Scientist: Let's begin with the starting design and how it sits. The target is a TIGR03792 family protein from Actinomycetota.
Target sequence: MNYSYVNGERRPVEVLIFQMDPAVVDEFITIDHEVWTLGEALMSSLSRIPFLSKEVWLDDSKPGEVTLVFVWDTQEEWDAVGETAFQQELQALFDSRFPHPIQLVRALHEESQMGIHRVTRFERID
Starting binder: METLEELRRRAIAFFKRVLASRDDDLSEEAVEEFYRLIRALEENGGPEALRIARILEEVFERRR

Folding the sequences together gives this model.
Amino acid sequence: MNYSYVNGERRPVEVLIFQMDPAVVDEFITIDHEVWTLGEALMSSLSRIPFLSKEVWLDDSKPGEVTLVFVWDTQEEWDAVGETAFQQELQALFDSRFPHPIQLVRALHEESQMGIHRVTRFERID
Amino acid sequence: METLEELRRRAIAFFKRVLASRDDDLSEEAVEEFYRLIRALEENGGPEALRIARILEEVFERRR
Repeated sequence: MNYSYVNGERRPVEVLIFQMDPAVVDEFITIDHEVWTLGEALMSSLSRIPFLSKEVWLDDSKPGEVTLVFVWDTQEEWDAVGETAFQQELQALFDSRFPHPIQLVRALHEESQMGIHRVTRFERID
Repeated sequence: METLEELRRRAIAFFKRVLASRDDDLSEEAVEEFYRLIRALEENGGPEALRIARILEEVFERRR
């Protein structure tokens, strides 16, 4: 099988857009993975990682702008990851490793008020 | 034999210790703890323990 197609889902989507100095974007991508992605995957009490995917997107016309896109498994798992103590520990680790200013420009999932959801996904497997 | 919860606590402690360190290389003590922890997680063998082991392997490999 050289593709998969999923239909009838309703997976919560998180989209964050940050601005930072263009010179530190590659460092941000590295440290974000090492701290936030691995940390959130490690600290989950579930038998699986709570997000189905996490992607980092760059727009070549907007130097220093970094977009993070998560597709969460469920709202309950996303809420559990967001607990204050857990998030505070990861934030402190991230700040110690990435001491550069970051501005949150947009949070698209918050702007929608009802949330953004993934309902289908076609993926080429090969 | 350690419980999954004890192993998770050790894994989280290792993760935090490694990320708090500013050294490029892990200390001998951290390397020894890594291997002991991986062995214990593999002996547990459950899906969560094996997932934790794979995450720790990446943490370790990136700090080598």
Where does this small three-helix binder touch it?

Colleague: Its first and third helices do the work. On helix 1, F15 lies in a greasy patch made by the target's V35, L38, G39, L42, M43 and L90, with I12 and L19 beside it. K16 forms a salt bridge with the target's E89, and R8 hydrogen-bonds to the backbone of S44. On helix 3, I52 and I55 add greasy contacts, E58 hydrogen-bonds to the target's H33, and R62 pairs with its E34. R51 reaches the target's loop, bonding to the backbone of A41 and S44. One blemish is R63, which sits near the target's R97, like charge facing like. Everything here, poses and binding effects alike, is computed from modeled structures; no experiment has tested it.

Scientist: Can you tell me whether binding to the target gets worse or better with the A11→Y, E48→P, V59→K variant?

Colleague: Worse, most likely, and by a wide margin. In the working design, A11 and V59 only graze the target's L42 and L38, while E48 rests on S47. With all three mutations, the model finds no placement it trusts. Y is much bulkier than A, which may be hard to fit at position 11, but the three can't be separated. The working design stays as it was.

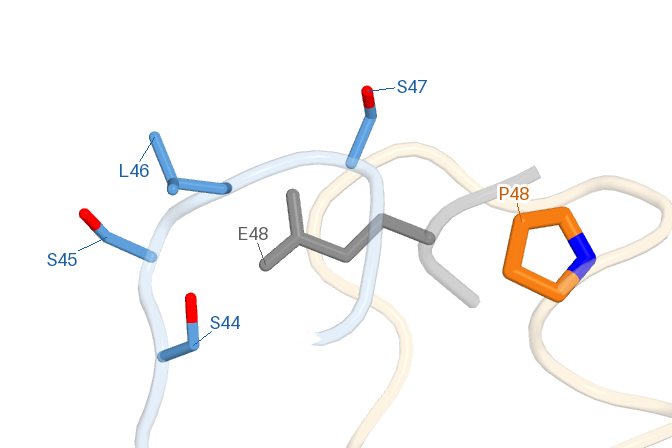
Close-up of E48→P, with the variant laid onto the earlier design's pose, near the target's S44, S45, L46 and S47; the old side chain is gray, the new one orange and the target's residues blue. The close-ups each come from a single predicted structure, whose polar contacts are dashed; some don't hold up in repeat predictions, and the text doesn't count them.

Scientist: How would binding to the target shift if the binder took on R8→F and E58→D?

Colleague: It would probably not shift. F8 gives up R8's bond to the S44 backbone but touches the target's L46 as well as S45. D58 keeps the bond to H33 and the contact with L38. Elsewhere, R51 loses its bond to the A41 backbone and R62 its salt bridge with E34. Perhaps the new greasy contact offsets some lost polar ones. Neither mutation is carried forward.

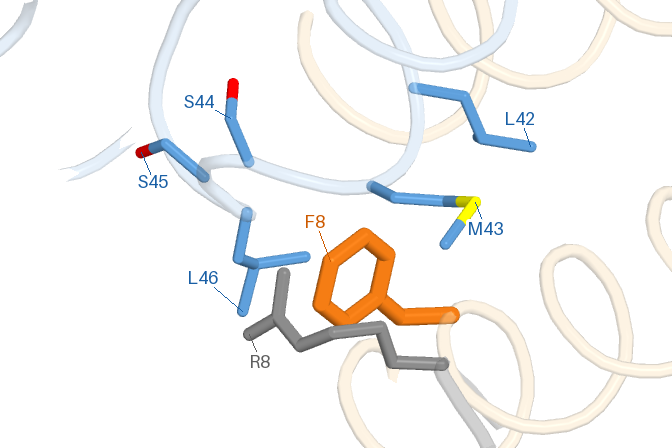
Close-up of R8→F near the target's L42, M43, S44, S45 and L46.

Scientist: Is the F15→L, R51→W, E58→Q variant predicted to strengthen or weaken binding to the target?

Colleague: Predicted to weaken it, heavily. This changes the residue at the center of the greasy patch, the arginine on the loop and the partner of H33 all at once, and no trustworthy pose comes back. L is smaller than F and has no ring, so it may fill the patch less well, though the other two mutations could matter as much. The working design is unchanged.

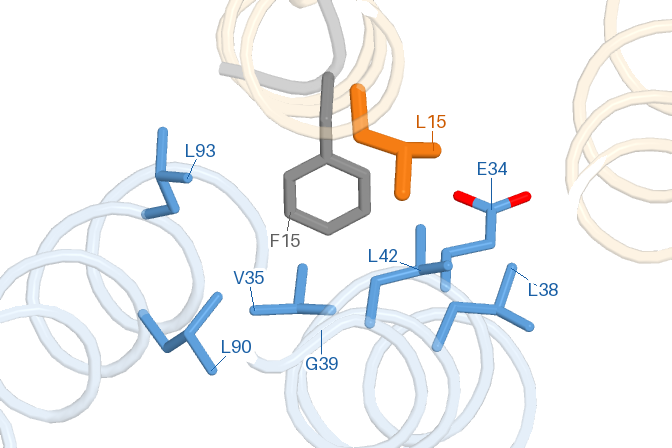
Close-up of F15→L near the target's E34, V35, L38, G39, L42, L90 and L93.

Scientist: Is E28→P with R62→T likely to make the binder stickier toward the target?

Colleague: No, likely less sticky. T62 still touches the target's E34, but being uncharged it can't keep R62's salt bridge, a plausible part of the loss. Position 28, on helix 2, touches nothing on the target before or after. Still, proline can disturb a helix, so it isn't cleared of blame. Both mutations are dropped.

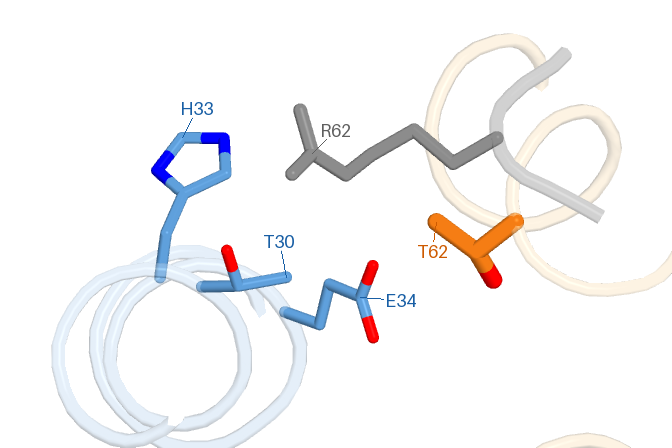
Close-up of R62→T near the target's T30, H33 and E34.

Scientist: What about E48→P, E58→Y and R62→Q together: does binding get worse or better?

Colleague: Worse, most likely. P48 still rests on the target's S47, and Y58 keeps both the bond to H33 and the contact with L38. Q62, however, loses E34 altogether, and I52 comes away from L42. Q carries no charge to pair with E34, which may explain part of the drop. The working design stands.

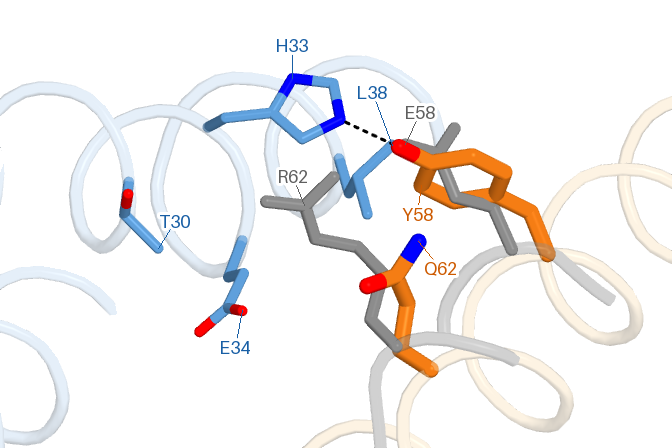
Close-up of E58→Y and R62→Q near the target's T30, H33, E34 and L38.

Scientist: How would binding shift with F15→L and R51→Q?

Colleague: It would likely weaken. Of F15's six target neighbors, L15 keeps only L42. Q51 bonds to the backbone of I49 instead of A41 and S44, and no longer touches R48. The smaller L probably covers less of the greasy patch, but the change at 51 comes with it, so the blame is shared. Neither is kept.

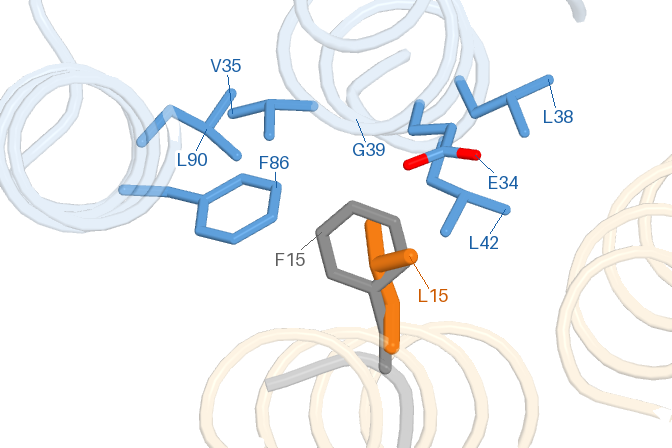
Close-up of F15→L near the target's E34, V35, L38, G39, L42, F86 and L90.

Scientist: Is the A11→L, L19→Y variant predicted to strengthen or weaken binding?

Colleague: Predicted to weaken it, by a lot. Both sites are on helix 1: A11 grazes the target's L42, and L19 nestles against V35 and L93. With the mutations, the model can't place the binder with confidence. Both new side chains are larger than the old ones, so crowding is a reasonable guess. The working design carries on unchanged.

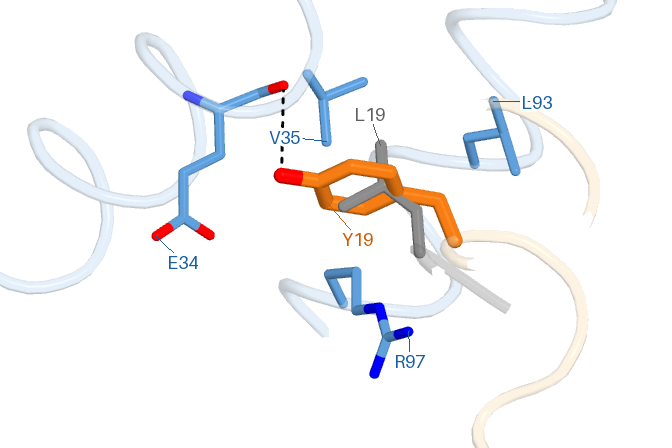
Close-up of L19→Y near the target's E34, V35, L93 and R97.

Scientist: Would L19→R and E58→S make the binder stickier toward the target?

Colleague: No, likely far less sticky. Again no reliable pose emerges. R19 would bring a positive charge to a spot where L19 met the greasy V35 and L93, a likely mismatch. S58 also replaces the residue that bonded to H33, so the two effects are tangled. Both are set aside.

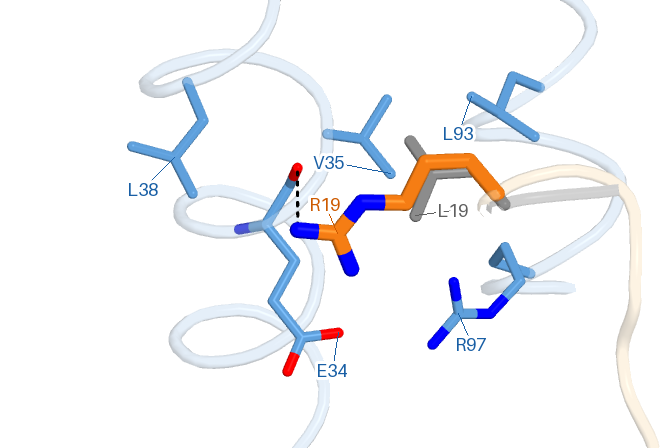
Close-up of L19→R near the target's E34, V35, L38, L93 and R97.

Scientist: And I55→L with R62→A: worse or better?

Colleague: Worse, most likely, and markedly so. L55 keeps the target's A41 and L42 but loses L38. A62 still touches E34, yet has no charge to pair with it. Elsewhere, L19 loses both V35 and L93, while A20 picks up L93 and V59 picks up L38. The lost charge pair may contribute, but which mutation matters more is unclear. The working design remains.

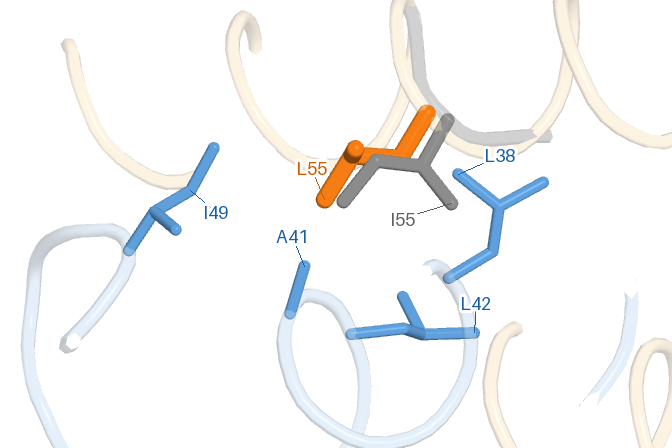
Close-up of I55→L near the target's L38, A41, L42 and I49.

Scientist: How would binding shift if the binder took on F15→S and R51→L?

Colleague: It would likely weaken, severely. The model offers no pose worth trusting. S15 is small and polar, a poor match for the patch of V35, L38, L42, M43 and L90 that F15 covered. L51 can't make R51's side-chain hydrogen bonds to the loop either, so the fault may lie with both. Neither goes forward.

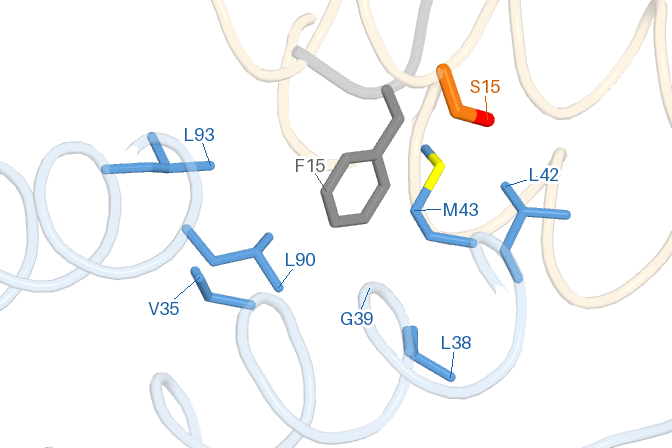
Close-up of F15→S near the target's V35, L38, G39, L42, M43, L90 and L93.

Scientist: Is the E48→Q, I55→V, E58→D variant predicted to strengthen or weaken binding?

Colleague: Predicted to weaken it. Q48 trades its contact with the target's S47 for a bond to the S44 backbone, and V55 keeps all of I55's neighbors. D58 holds L38 but loses H33, and I12 loses M43. D is shorter than E, so it may hold H33 less dependably. That remains a guess with three mutations at once, and the working design is kept.

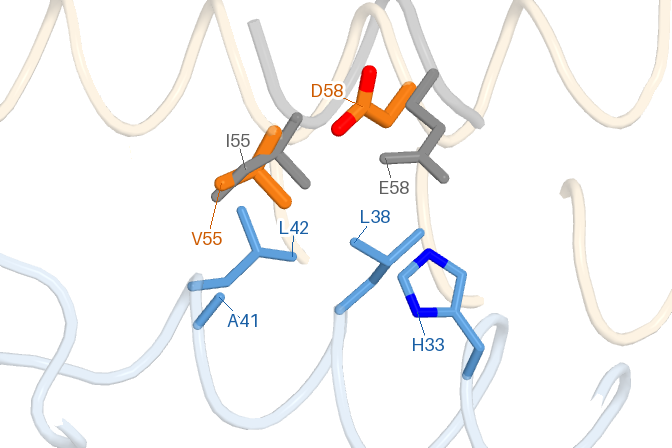
Close-up of I55→V and E58→D near the target's H33, L38, A41 and L42.

Scientist: Is F15→M plus R51→E likely to make the binder stickier?

Colleague: No, likely much less sticky. M15 keeps the target's L38, G39 and L42 but loses V35, M43 and L90. E51 only skims I49, and its bonds to the loop backbone are gone. Swapping a positive charge for a negative one may hurt there, alongside the thinner contact at 15. Both are discarded.

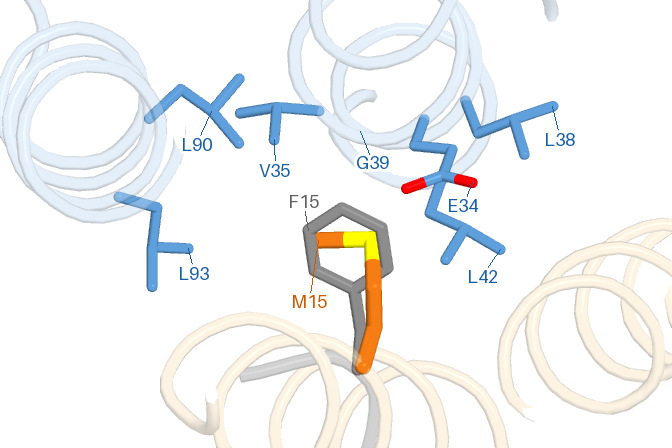
Close-up of F15→M near the target's E34, V35, L38, G39, L42, L90 and L93.

Scientist: Now R8→F, I12→V and L19→V, all on helix 1. Does binding get worse or better?

Colleague: Better, most likely. F8 leaves the S44 backbone and settles on the target's M43 and L46. V12 keeps I12's contacts with L42 and M43. V19 keeps V35 and L93, and its own backbone now hydrogen-bonds to R97. A greasy ring beside M43 and L46 is a sensible match, though no single mutation can claim the gain. All three enter the working design.

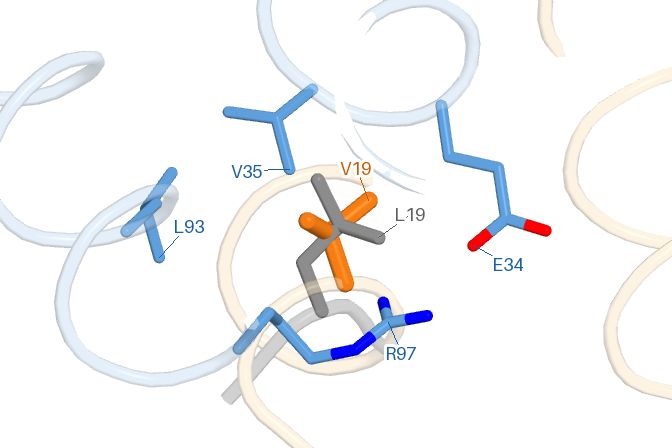
Close-up of L19→V near the target's E34, V35, L93 and R97.

Scientist: Starting from that, how would V19→M and R22→P shift binding?

Colleague: It would probably strengthen. M19 touches the target's E34 and L93, giving up V35 and the backbone bond to R97. R22, in the loop after helix 1, had bonded to the backbone of S96; P22 touches nothing on the target. On paper contacts are lost, so they don't explain the gain. Both mutations join the working design.

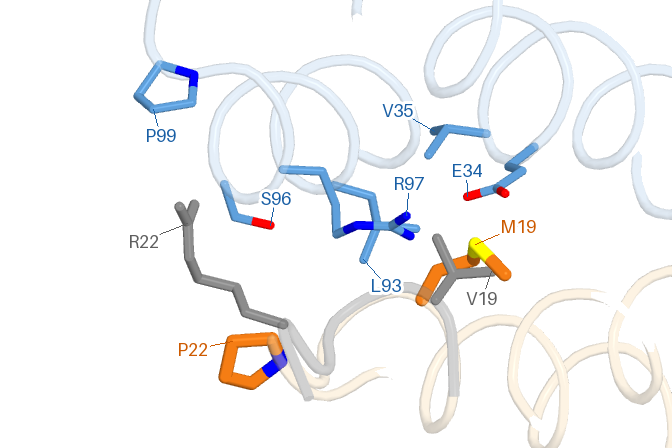
Close-up of V19→M and R22→P near the target's E34, V35, L93, S96, R97 and P99.

Scientist: Is the M19→V, E42→H variant, which puts V back at 19, predicted to strengthen or weaken binding?

Colleague: Predicted to weaken it, strongly. V19 now holds neither E34 nor L93 on the target, although V at this site did touch L93 before P22 came in. V is shorter than M, so it may reach less well here. Position 42, on helix 2, has no target contact either way, but H42 can't be ruled out as a cause. M19 and E42 stay.

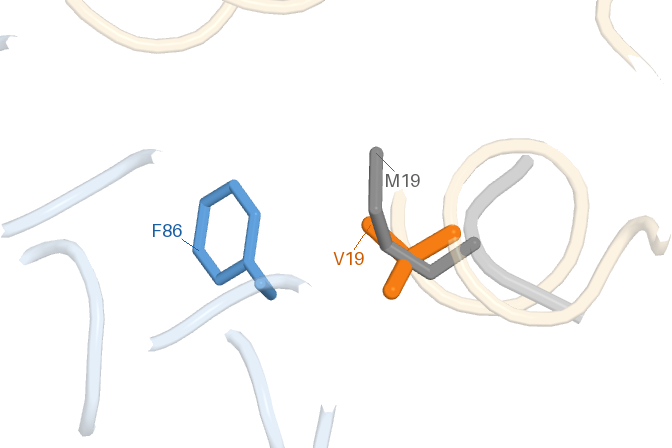
Close-up of M19→V, with the old binder laid onto the new pose, near the target's F86.

Scientist: Would R9→E and E58→D make the binder stickier?

Colleague: No, likely far less sticky. D58 loses the target's H33 and L38 and touches L93 instead, perhaps because it is shorter than E. Position 9 meets nothing on the target before or after, so the contacts don't show whether its reversed charge matters. The working design is unchanged.

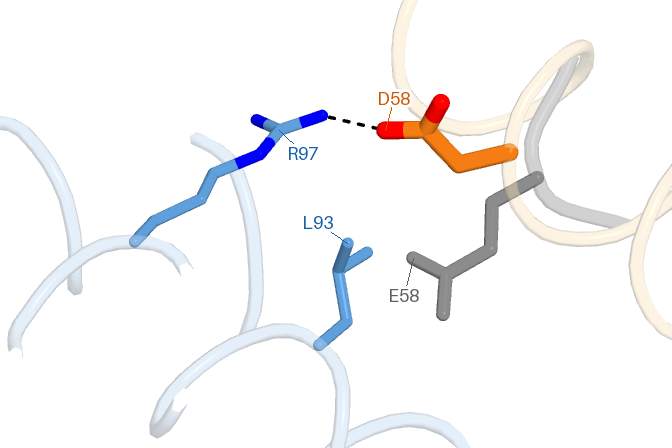
Close-up of E58→D, with the old binder laid onto the new pose, near the target's L93 and R97.

Scientist: E58→D again, this time with V59→L: worse or better?

Colleague: Worse, most likely. The binder takes up a different pose. D58 swaps H33 and L38 for L93 and a salt bridge with the target's R97, and L59 reaches L90 and L93 where V59 only grazed L38. Those gains look sound on charge and greasiness, yet they don't seem to repay what the shift costs. Neither is kept.

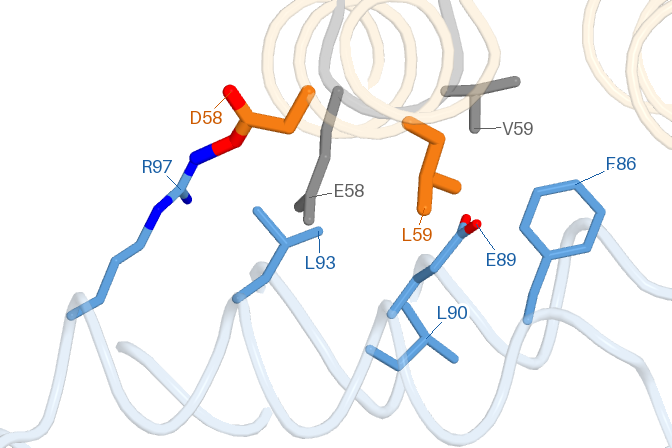
Close-up of E58→D and V59→L, with the old binder laid onto the new pose, near the target's F86, E89, L90, L93 and R97.

Scientist: How would binding shift with M1→G and V59→L?

Colleague: It would likely weaken, by a large step. The pose moves again, with L59 against the target's E89 and L93. Position 1 has no target contact in either version. L is larger than V, so it may push the helix off its old seat, but that is only an inference. The working design holds.

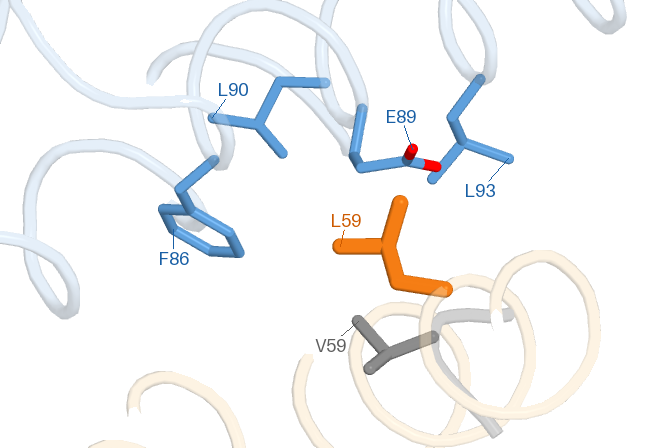
Close-up of V59→L, with the old binder laid onto the new pose, near the target's F86, E89, L90 and L93.

Scientist: Is the R51→Q, E58→R, R62→Q variant predicted to strengthen or weaken binding?

Colleague: Predicted to weaken it, heavily. In the working design, R51 bonds to the backbone of the target's L46 and S47; Q51 merely brushes S45 and I49. R58 keeps the bond to H33, while Q62 touches E34 without a salt bridge. Around them, F15 and V12 lose M43 and I55 loses L38, despite a few new contacts. Removing two positive charges that served the interface probably hurts, though R58 is also in play. None is adopted.

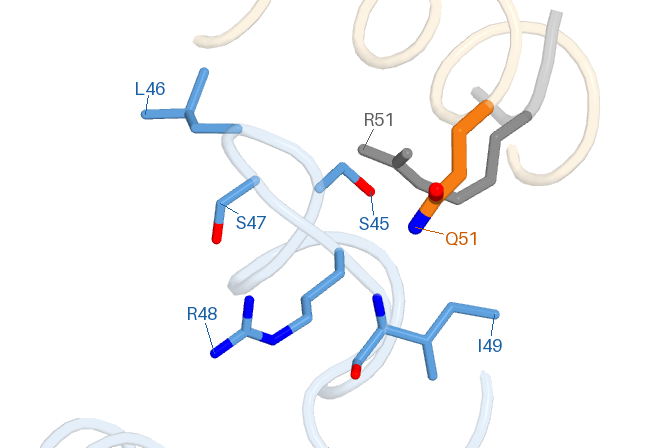
Close-up of R51→Q near the target's S45, L46, S47, R48 and I49.

Scientist: So which design comes out on top?

Colleague: The one carrying R8→F, I12→V, L19→M and R22→P, predicted to bind better than the start.
Final binder: METLEELFRRAVAFFKRVMASPDDDLSEEAVEEFYRLIRALEENGGPEALRIARILEEVFERRR

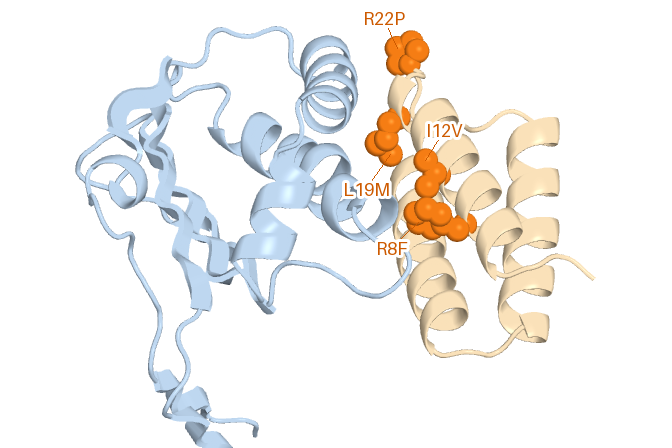
The whole final complex, with the target pale blue, the binder pale orange and the side chains that differ from the start as orange spheres.

Scientist: What does this target want from a binder, then?

Colleague: The predictions favor a greasy stripe on helix 1. F at 15 covers V35, L38, G39, L42 and M43; L, M and S all fare worse there, though always with R51 changed too. F at 8 suits M43 and L46, and V at 12 serves well. Position 19 favors a greasy, unbranched M beside P22, while Y and R appear in heavily weakened variants.

On helix 3, they favor R at 51 for the loop backbone and R at 62 to pair with E34; every variant that replaces either is predicted weaker. E at 58 looks the safest partner for H33, since D is neutral at best. I at 55 and E at 48 are also best left alone.

What to avoid is bulk at 11, and K or L at 59. Because every variant combines mutations, these are leanings about positions, not proof for any single change.